Shaping a minibinder against a DUF4325 protein

The target was a DUF4325 domain-containing protein from Burkholderiales, possibly a single domain of it.

Target sequence: MDEHVIVDFNKIQGPVYTGRARGEALRAQYQLDLMDDKSAQVDVIIPENTYTVSSSFFLGLFGPSVVKAGSVELFKQRFHFRAPEFMSSIIDDHAAKALQGRTLLSH

The binder was a helical miniprotein of 77 residues.

Starting sequence: SIVDDLLERDHDNIEVKARFKPLVKQFKRRLAASGDGRERARLKHRIRTVKARIAVLKIKIRQGQRDVALYGITVND

Structure prediction before any mutation:
């Protein structure tokens, strides 16, 4: 694998991650549009002290990547989440929402 | 739009509060089953913190719903 990006939530003000604008700003900071074009592997670290990640934050940060991938499975082949166990279903729900409501999202 | 931003923030607060309630239940179950003093202290702290955040979220949700209603009736930017 030639390209790796680490999105480390320890470097983001938490432990509650909300706000679409915050997610979008972080997406720009990590240049995930460019990384999607390169098919880069992305490691996403969500710390054990995390209380939750809201759908708006997730969609701002990762929504366009989910849409480009076309499925939650394909998205997760590039985006490797290392997160507390309770976050697994939350991440899957947010990714599925991106595919169902993408015409409602501003990219 | 300002109304869309208010609605999105209100939905965030409602979503977060909905996630916190089962999280408190989970922490309480783990606390009841734990005999390790350090783990018990961490769980008690997490329960206290999440409960305090739920209380703040209840206030924010009430305020946000009132703001959306008022802003939708009369708007001067």
């Amino acid at each position: 694998m030639d390209e790796h990006v680490i999105v480390d939530f320890n470097k983001i003000q938490g432990p509650v991650y909300t706000g679409r604008a915050r997610g979008e700003a972080l997406r720009a900071q990590y240049q995930l549009d460019l990384m999607d074009d390169k098919s880069a592997q992305v490691d996403v670290i969500i710390p054990e002290n995390t209380y939750t990640v809201s759908s708006s934050f997730f969609l701002g940060l990762f929504g366009p990547s989910v849409v480009k991938a076309g499925s939650v499975e394909l998205f997760k082949q590039r985006f490797h989440f290392r997160a507390p166990e309770f976050m697994s279903s939350i991440i899957d729900d947010h990714a599925a929402k991106a595919l169902q409501g993408r015409t409602l999202l501003s990219h | 739009s300002i109304v869309d931003d208010l609605l999105e923030r209100d939905h965030d607060n409602i979503e977060v509060k909905a996630r916190f309630k089962p999280l408190v239940k989970q922490f309480k179950r783990r606390l009841a089953a734990s005999g390790d003093g350090r783990e018990r202290a961490r769980l008690k702290h997490r329960i206290r913190t999440v409960k305090a955040r739920i209380a703040v979220l209840k206030i924010k949700i009430r305020q946000g719903q009132r703001d959306v209603a008022l802003y939708g009736i009369t708007v001067n930017d």

The site on the target combined loop residues (P15, V16, T18, G19 and Y51 through S54) with helical ones (R20, S55, S56, E85, F86, I90, D93 and H94). The binder's first helix made most of the starting contacts, while its second lay mainly against target Y51. All structures here were predicted, and every change in binding was computed from them rather than measured. Each step altered the working design, meaning the best variant up to that point.

The first step, D12L, made the modelled interaction far weaker. Binder D12, in the first helix, had rested against target T18 and hydrogen-bonded to target S54, S56 and the backbone of G19. With leucine, the binder could not be placed reliably. Leucine is close to aspartate in size, but its side chain cannot accept hydrogen bonds, which probably explained the loss.

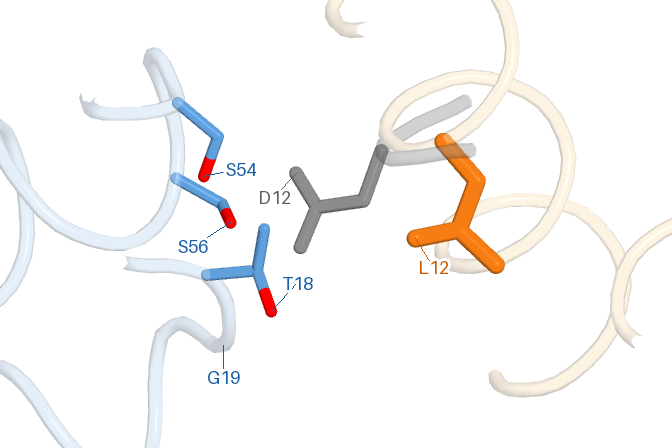
D12L laid onto the earlier design's pose, with the old side chain gray, the new one orange, and target T18, G19, S54 and S56 blue. Throughout, dashed lines are the polar contacts of just the one model drawn; a bond that most other predictions lack is treated as absent in the text.

E15F, one turn along, also weakened the modelled interaction greatly. The glutamate had lain against target S54 and S55, hydrogen-bonding to both the side chain and backbone of S55. The variant had no dependable docked position. A phenyl ring would presumably have covered those polar groups without offering them a partner.

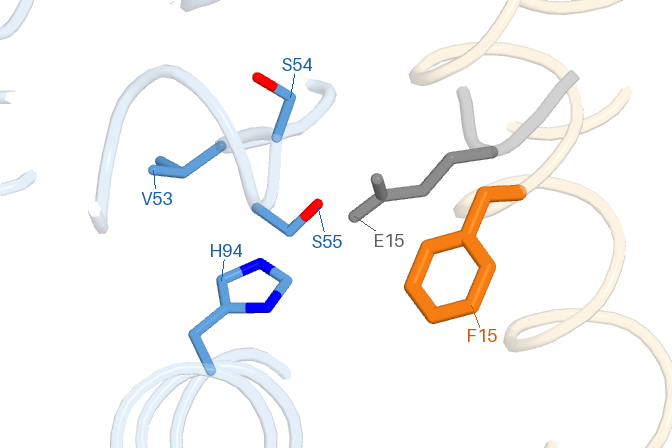
E15F with target V53, S54, S55 and H94.

With Q26Y, the modelled interaction became much stronger. Glutamine at this first-helix position had only grazed target F86, whereas tyrosine settled against it, and binder F27 reached F86 too. Binder E8 lost its packing against target R20 and S56 but kept its salt bridge. A broad aromatic face suits an exposed phenylalanine, the likely source of the gain. Q26Y entered the working design.

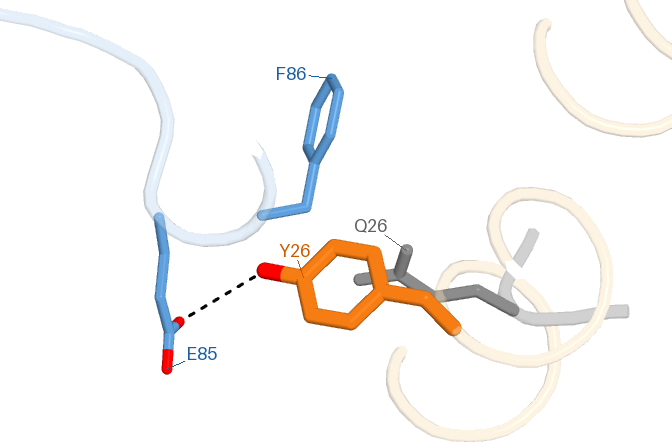
Q26Y beside target E85 and F86.

E8Q+R19M+F20L gave a weaker modelled interaction and was set aside. Binder Q8 gave up the salt bridge to target R20 and only brushed S56. Binder M19 kept contact with target I90 and added T52, but lost the salt bridge to D93. Binder L20 still met target Y51 and T52 but no longer V16. Lost charge pairing and a smaller hydrophobic side chain were both plausible causes, and this step could not separate them.

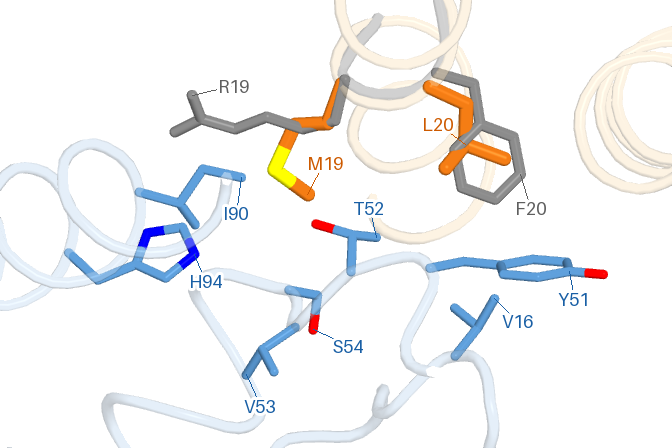
R19M and F20L among target V16, Y51, T52, V53, S54, I90 and H94.

After D12T+E15L+R19W, the modelled interaction was far weaker. The original residues had supplied hydrogen bonds to target G19 and S54 through S56, along with the salt bridge to target D93. No trustworthy arrangement emerged for their replacements. Removing so much polar chemistry at once probably left the first helix without an anchor.

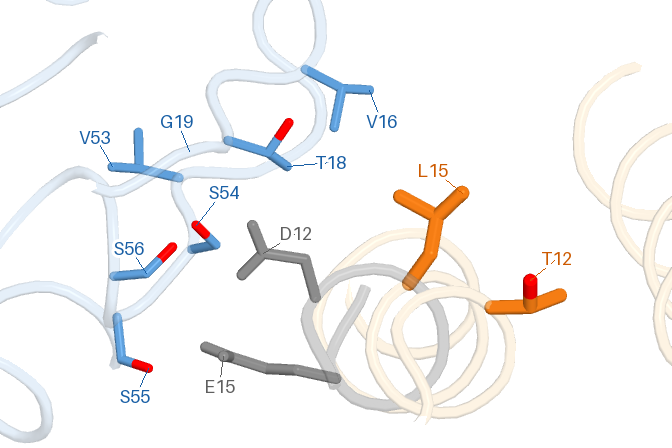
E15L and D12T laid onto the earlier design's pose, with target V16, T18, G19, V53, S54, S55 and S56.

E8Y weakened the modelled interaction. The glutamate had paired with target R20, while tyrosine found no lasting partner. An aromatic ring can stack on arginine, but here a negative charge appeared to serve better.

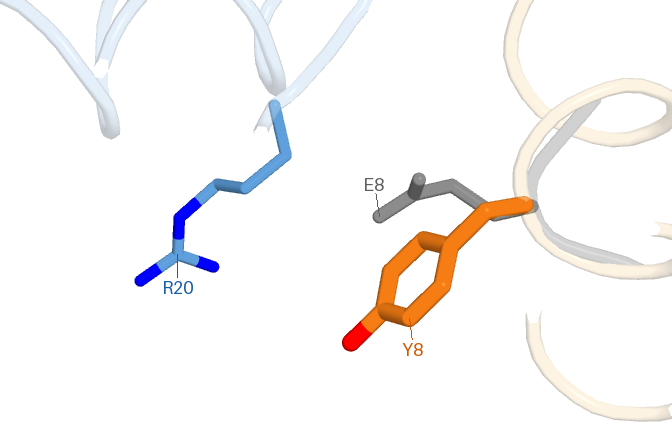
E8Y near target R20.

E15A+F20Y+L23M left the modelled interaction much weaker. In the working design, E15 bonded to target S55, F20 covered target V16, Y51 and T52, and L23 touched target Y51 and F86. The variant's placement was too uncertain to read new contacts from. Alanine could not have kept the glutamate's hydrogen bonds, though the other substitutions may have contributed.

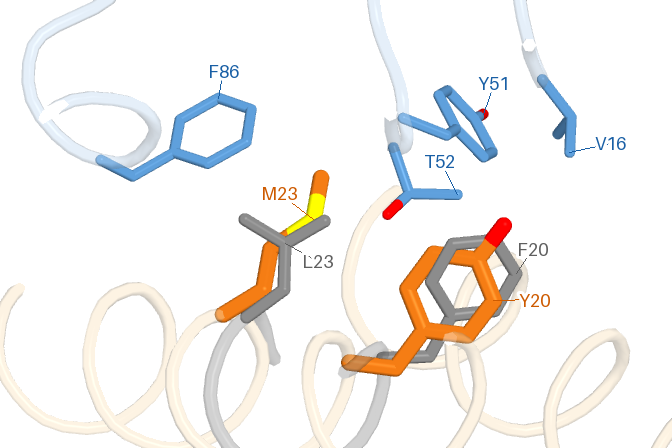
F20Y and L23M with target V16, Y51, T52 and F86.

F20Y alone made the modelled interaction weaker. Tyrosine stayed against target Y51 but lost the phenylalanine's contacts with target V16 and T52. Its extra hydroxyl may have been hard to accommodate there. The penalty was smaller than in the preceding step, suggesting that E15A, L23M or both had added to that loss.

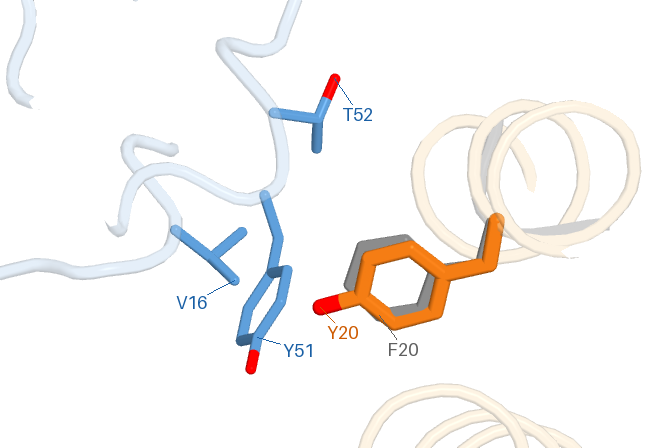
F20Y beside target V16, Y51 and T52.

R46H, in the second helix, strengthened the modelled interaction. Arginine had formed a salt bridge with target E48; histidine instead lay against target Y51 and hydrogen-bonded to it. Binder F27 lost contact with target F86. A compact polar ring can offer tyrosine both packing and a hydrogen bond, which apparently outweighed the losses. The working design now carried Q26Y+R46H.

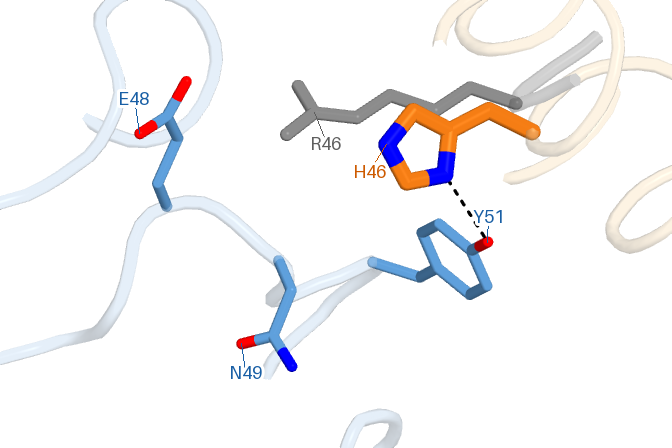
R46H with target E48, N49 and Y51.

The modelled interaction got weaker with R53I. This second-helix arginine had stretched across target P15 and Y51, whereas isoleucine reached only Y51. Arginine's long side chain can act as a packing surface, and the shorter, branched replacement seemed unable to cover the same ground.

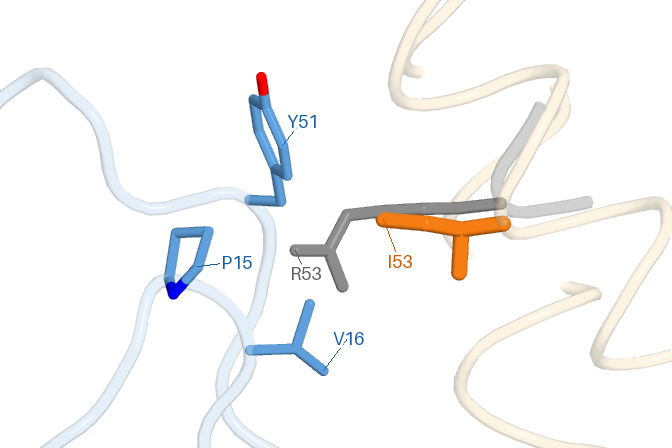
R53I near target P15, V16 and Y51.

D10L+P22A+L70Q produced a stronger modelled interaction. None of these positions touched the target consistently before or after, and binder V16 lost its contact with target V16, so the contacts did not explain the gain. Leucine and alanine favor helices more than aspartate and proline do, so the first helix may have become more regular, but neither change was isolated from the other or from L70Q in the second helix. All three were carried forward.

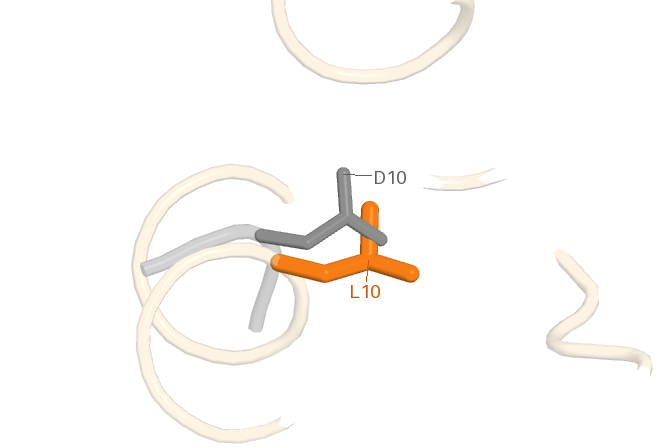
D10L, with no target residue close enough to be drawn.

E15I+F20V+L23F made the modelled interaction far weaker, and no reliable complex was predicted. The substitutions removed the group that bonded to target S55, shrank the side chain over target V16, Y51 and T52, and enlarged the one against target Y51 and F86. Polar pairing and shape could both have suffered.

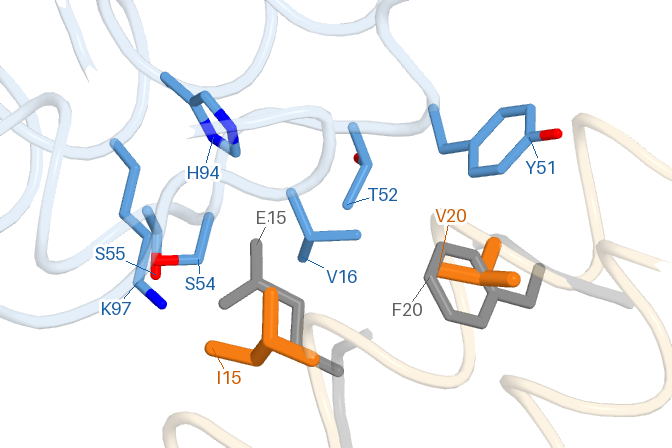
F20V and E15I laid onto the earlier design's pose, with target V16, Y51, T52, S54, S55, H94 and K97.

A55K left the modelled interaction essentially unchanged. Neither alanine nor lysine at this second-helix position engaged the target, consistent with a spot outside the interface that could tolerate added length and charge. The working design kept its alanine.

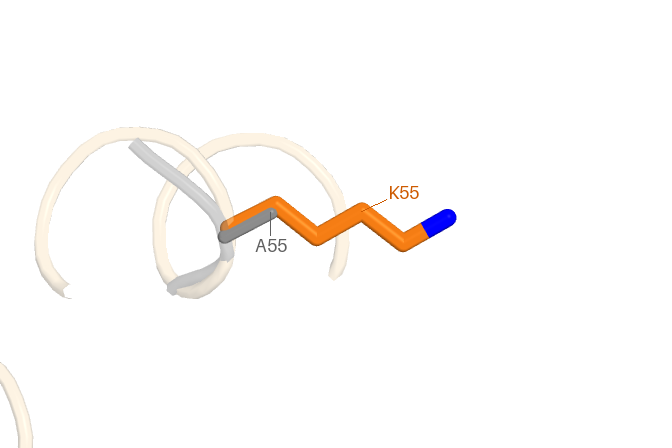
A55K, with no target residue near enough to be shown.

With H46M, the modelled interaction weakened sharply. Histidine's hydrogen bond and packing with target Y51 disappeared, and methionine made no persistent contact in their place. Binder F27 also came away from Y51, although binder V16 regained target V16. A flexible, nonpolar chain seemed a poor substitute for a ring able to hydrogen-bond.

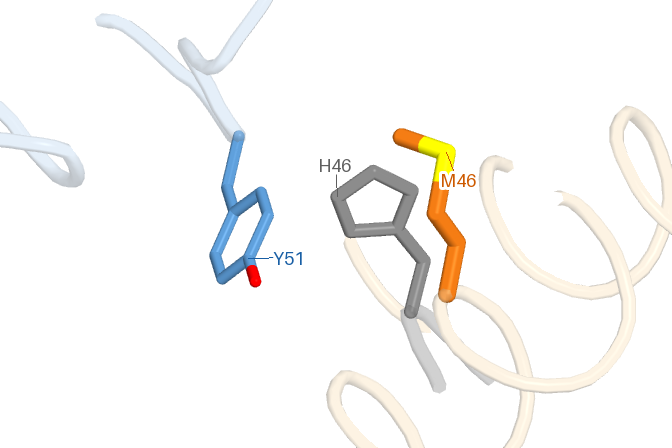
H46M beside target Y51.

A far weaker modelled interaction followed E15L+Y26L+V50I. Binder L15 lost hold of target S54 and S55, and binder L26 of target F86, while I50 met target Y51 as valine had. Elsewhere, binder D12 traded its bond to the target backbone at G19 for bonds at S55 and S56, binder R19 lost its salt bridge to target D93, and binder L23 left F86. The pattern suggested a shifted first helix, though no single substitution could be blamed.

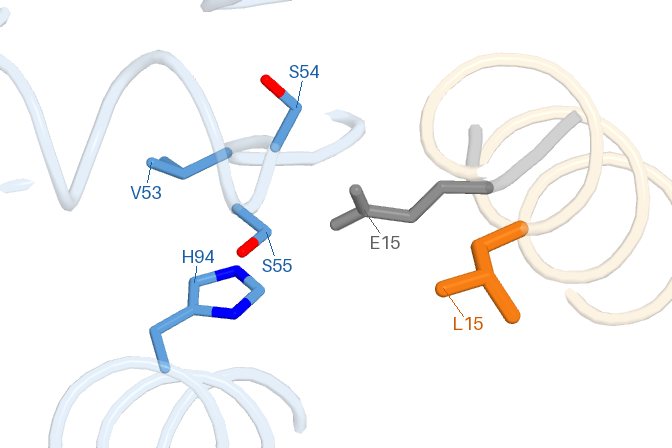
E15L with target V53, S54, S55 and H94.

E15H made the modelled interaction much weaker. Histidine hydrogen-bonded to target T52 instead of S55. Binder D12 again moved from the target backbone at G19 to that at S55 and S56. Binder R19 lost its pairing with target D93 and leaned on target T52, which binder F20 no longer touched. Polarity alone was apparently insufficient at position 15: glutamate's reach and carboxylate seemed to keep the neighboring contacts aligned.

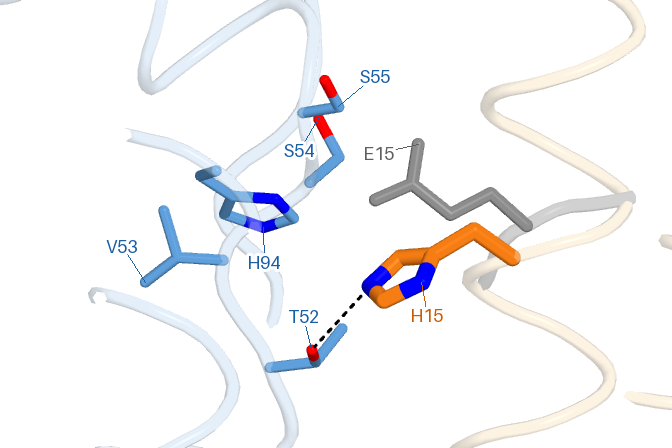
E15H among target T52, V53, S54, S55 and H94.

R53I, tried again on a working design that now included D10L+P22A+L70Q, weakened the modelled interaction greatly. As before, isoleucine kept target Y51 and lost P15. This time binder D12 also lost its bond to the backbone of target G19, which may have accounted for the larger penalty. The cost of a substitution evidently depended on the surrounding sequence.

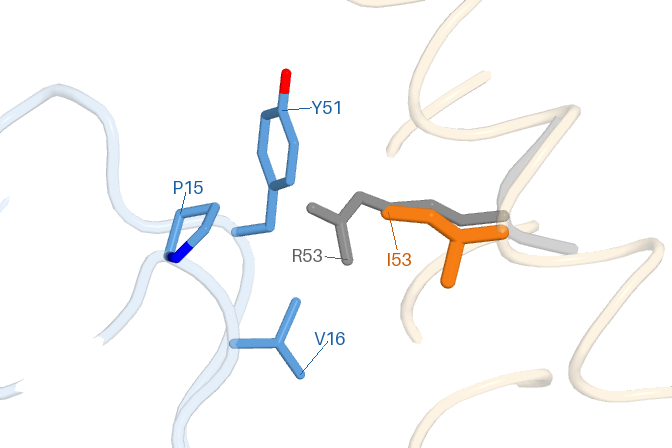
R53I with target P15, V16 and Y51.

R53E gave a weaker modelled interaction. Glutamate retained neither of arginine's contacts with target P15 and Y51, again consistent with a need for reach, although the charge was reversed too. The contacts did not explain why it cost less than isoleucine had in the same design.

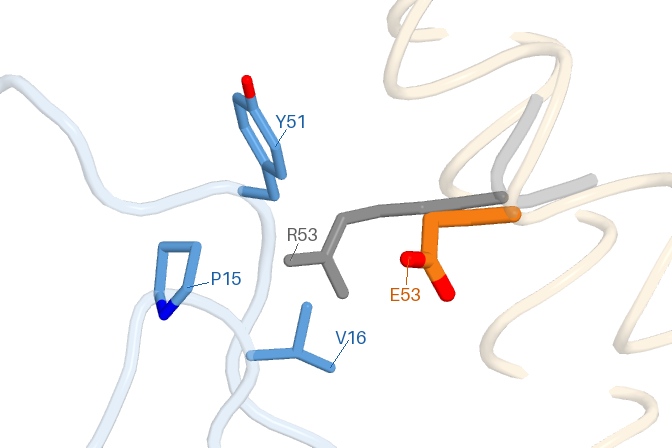
R53E near target P15, V16 and Y51.

D12R weakened the modelled interaction. Arginine rested against target T18 but made none of aspartate's hydrogen bonds to target G19, S54 and S56, and binder E8 lost its packing against target R20. This part of the site appeared to prefer a short hydrogen-bond acceptor to a long, positively charged donor.

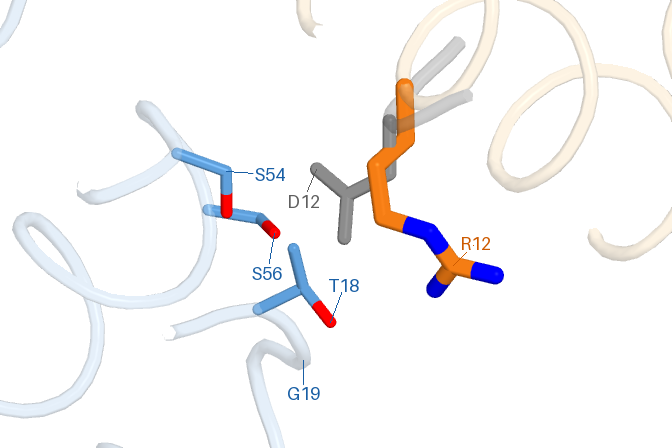
D12R with target T18, G19, S54 and S56.

The best design overall carried D10L+P22A+Q26Y+R46H+L70Q. Its modelled interaction was far stronger than that of the starting design, and its interface was predicted with confidence.

Final sequence: SIVDDLLERLHDNIEVKARFKALVKYFKRRLAASGDGRERARLKHHIRTVKARIAVLKIKIRQGQRDVAQYGITVND

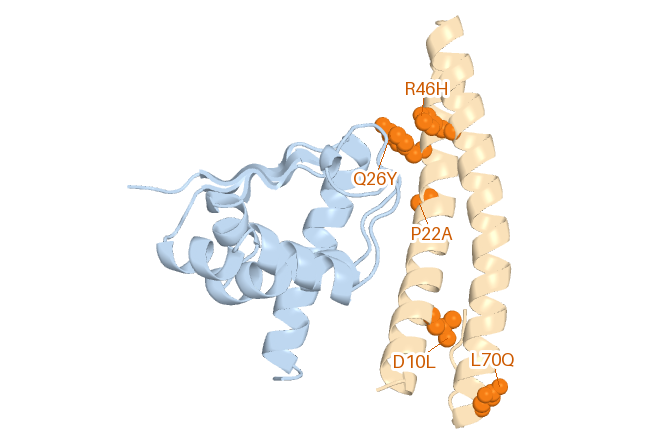
The whole final complex, with the target pale blue, the binder pale orange and the side chains that differ from the start as orange spheres.

Taken together, the predictions favored an acidic anchor on the binder's first helix: aspartate at 12 for target G19, S54 and S56, and glutamate at 15 for target S55. Glutamate at 8 complemented target R20. Arginine at 19 met target I90 and D93, although it was never changed alone.

Beside that anchor, they favored close packing around the target's aromatic residues. Binder Y26 and L23 covered target F86, while binder F20, L23, F27, T49 and V50 surrounded target Y51. Histidine at 46 added packing and a hydrogen bond to that tyrosine, and a long arginine at 53 spanned it and target P15. Away from the interface, binder L10, A22 and Q70 were favored as a group.

The changes to avoid, by these predictions, were replacing the binder's carboxylates at 8, 12 and especially 15, adding a hydroxyl to its F20, exchanging its H46 for a flexible chain, and shortening its R53.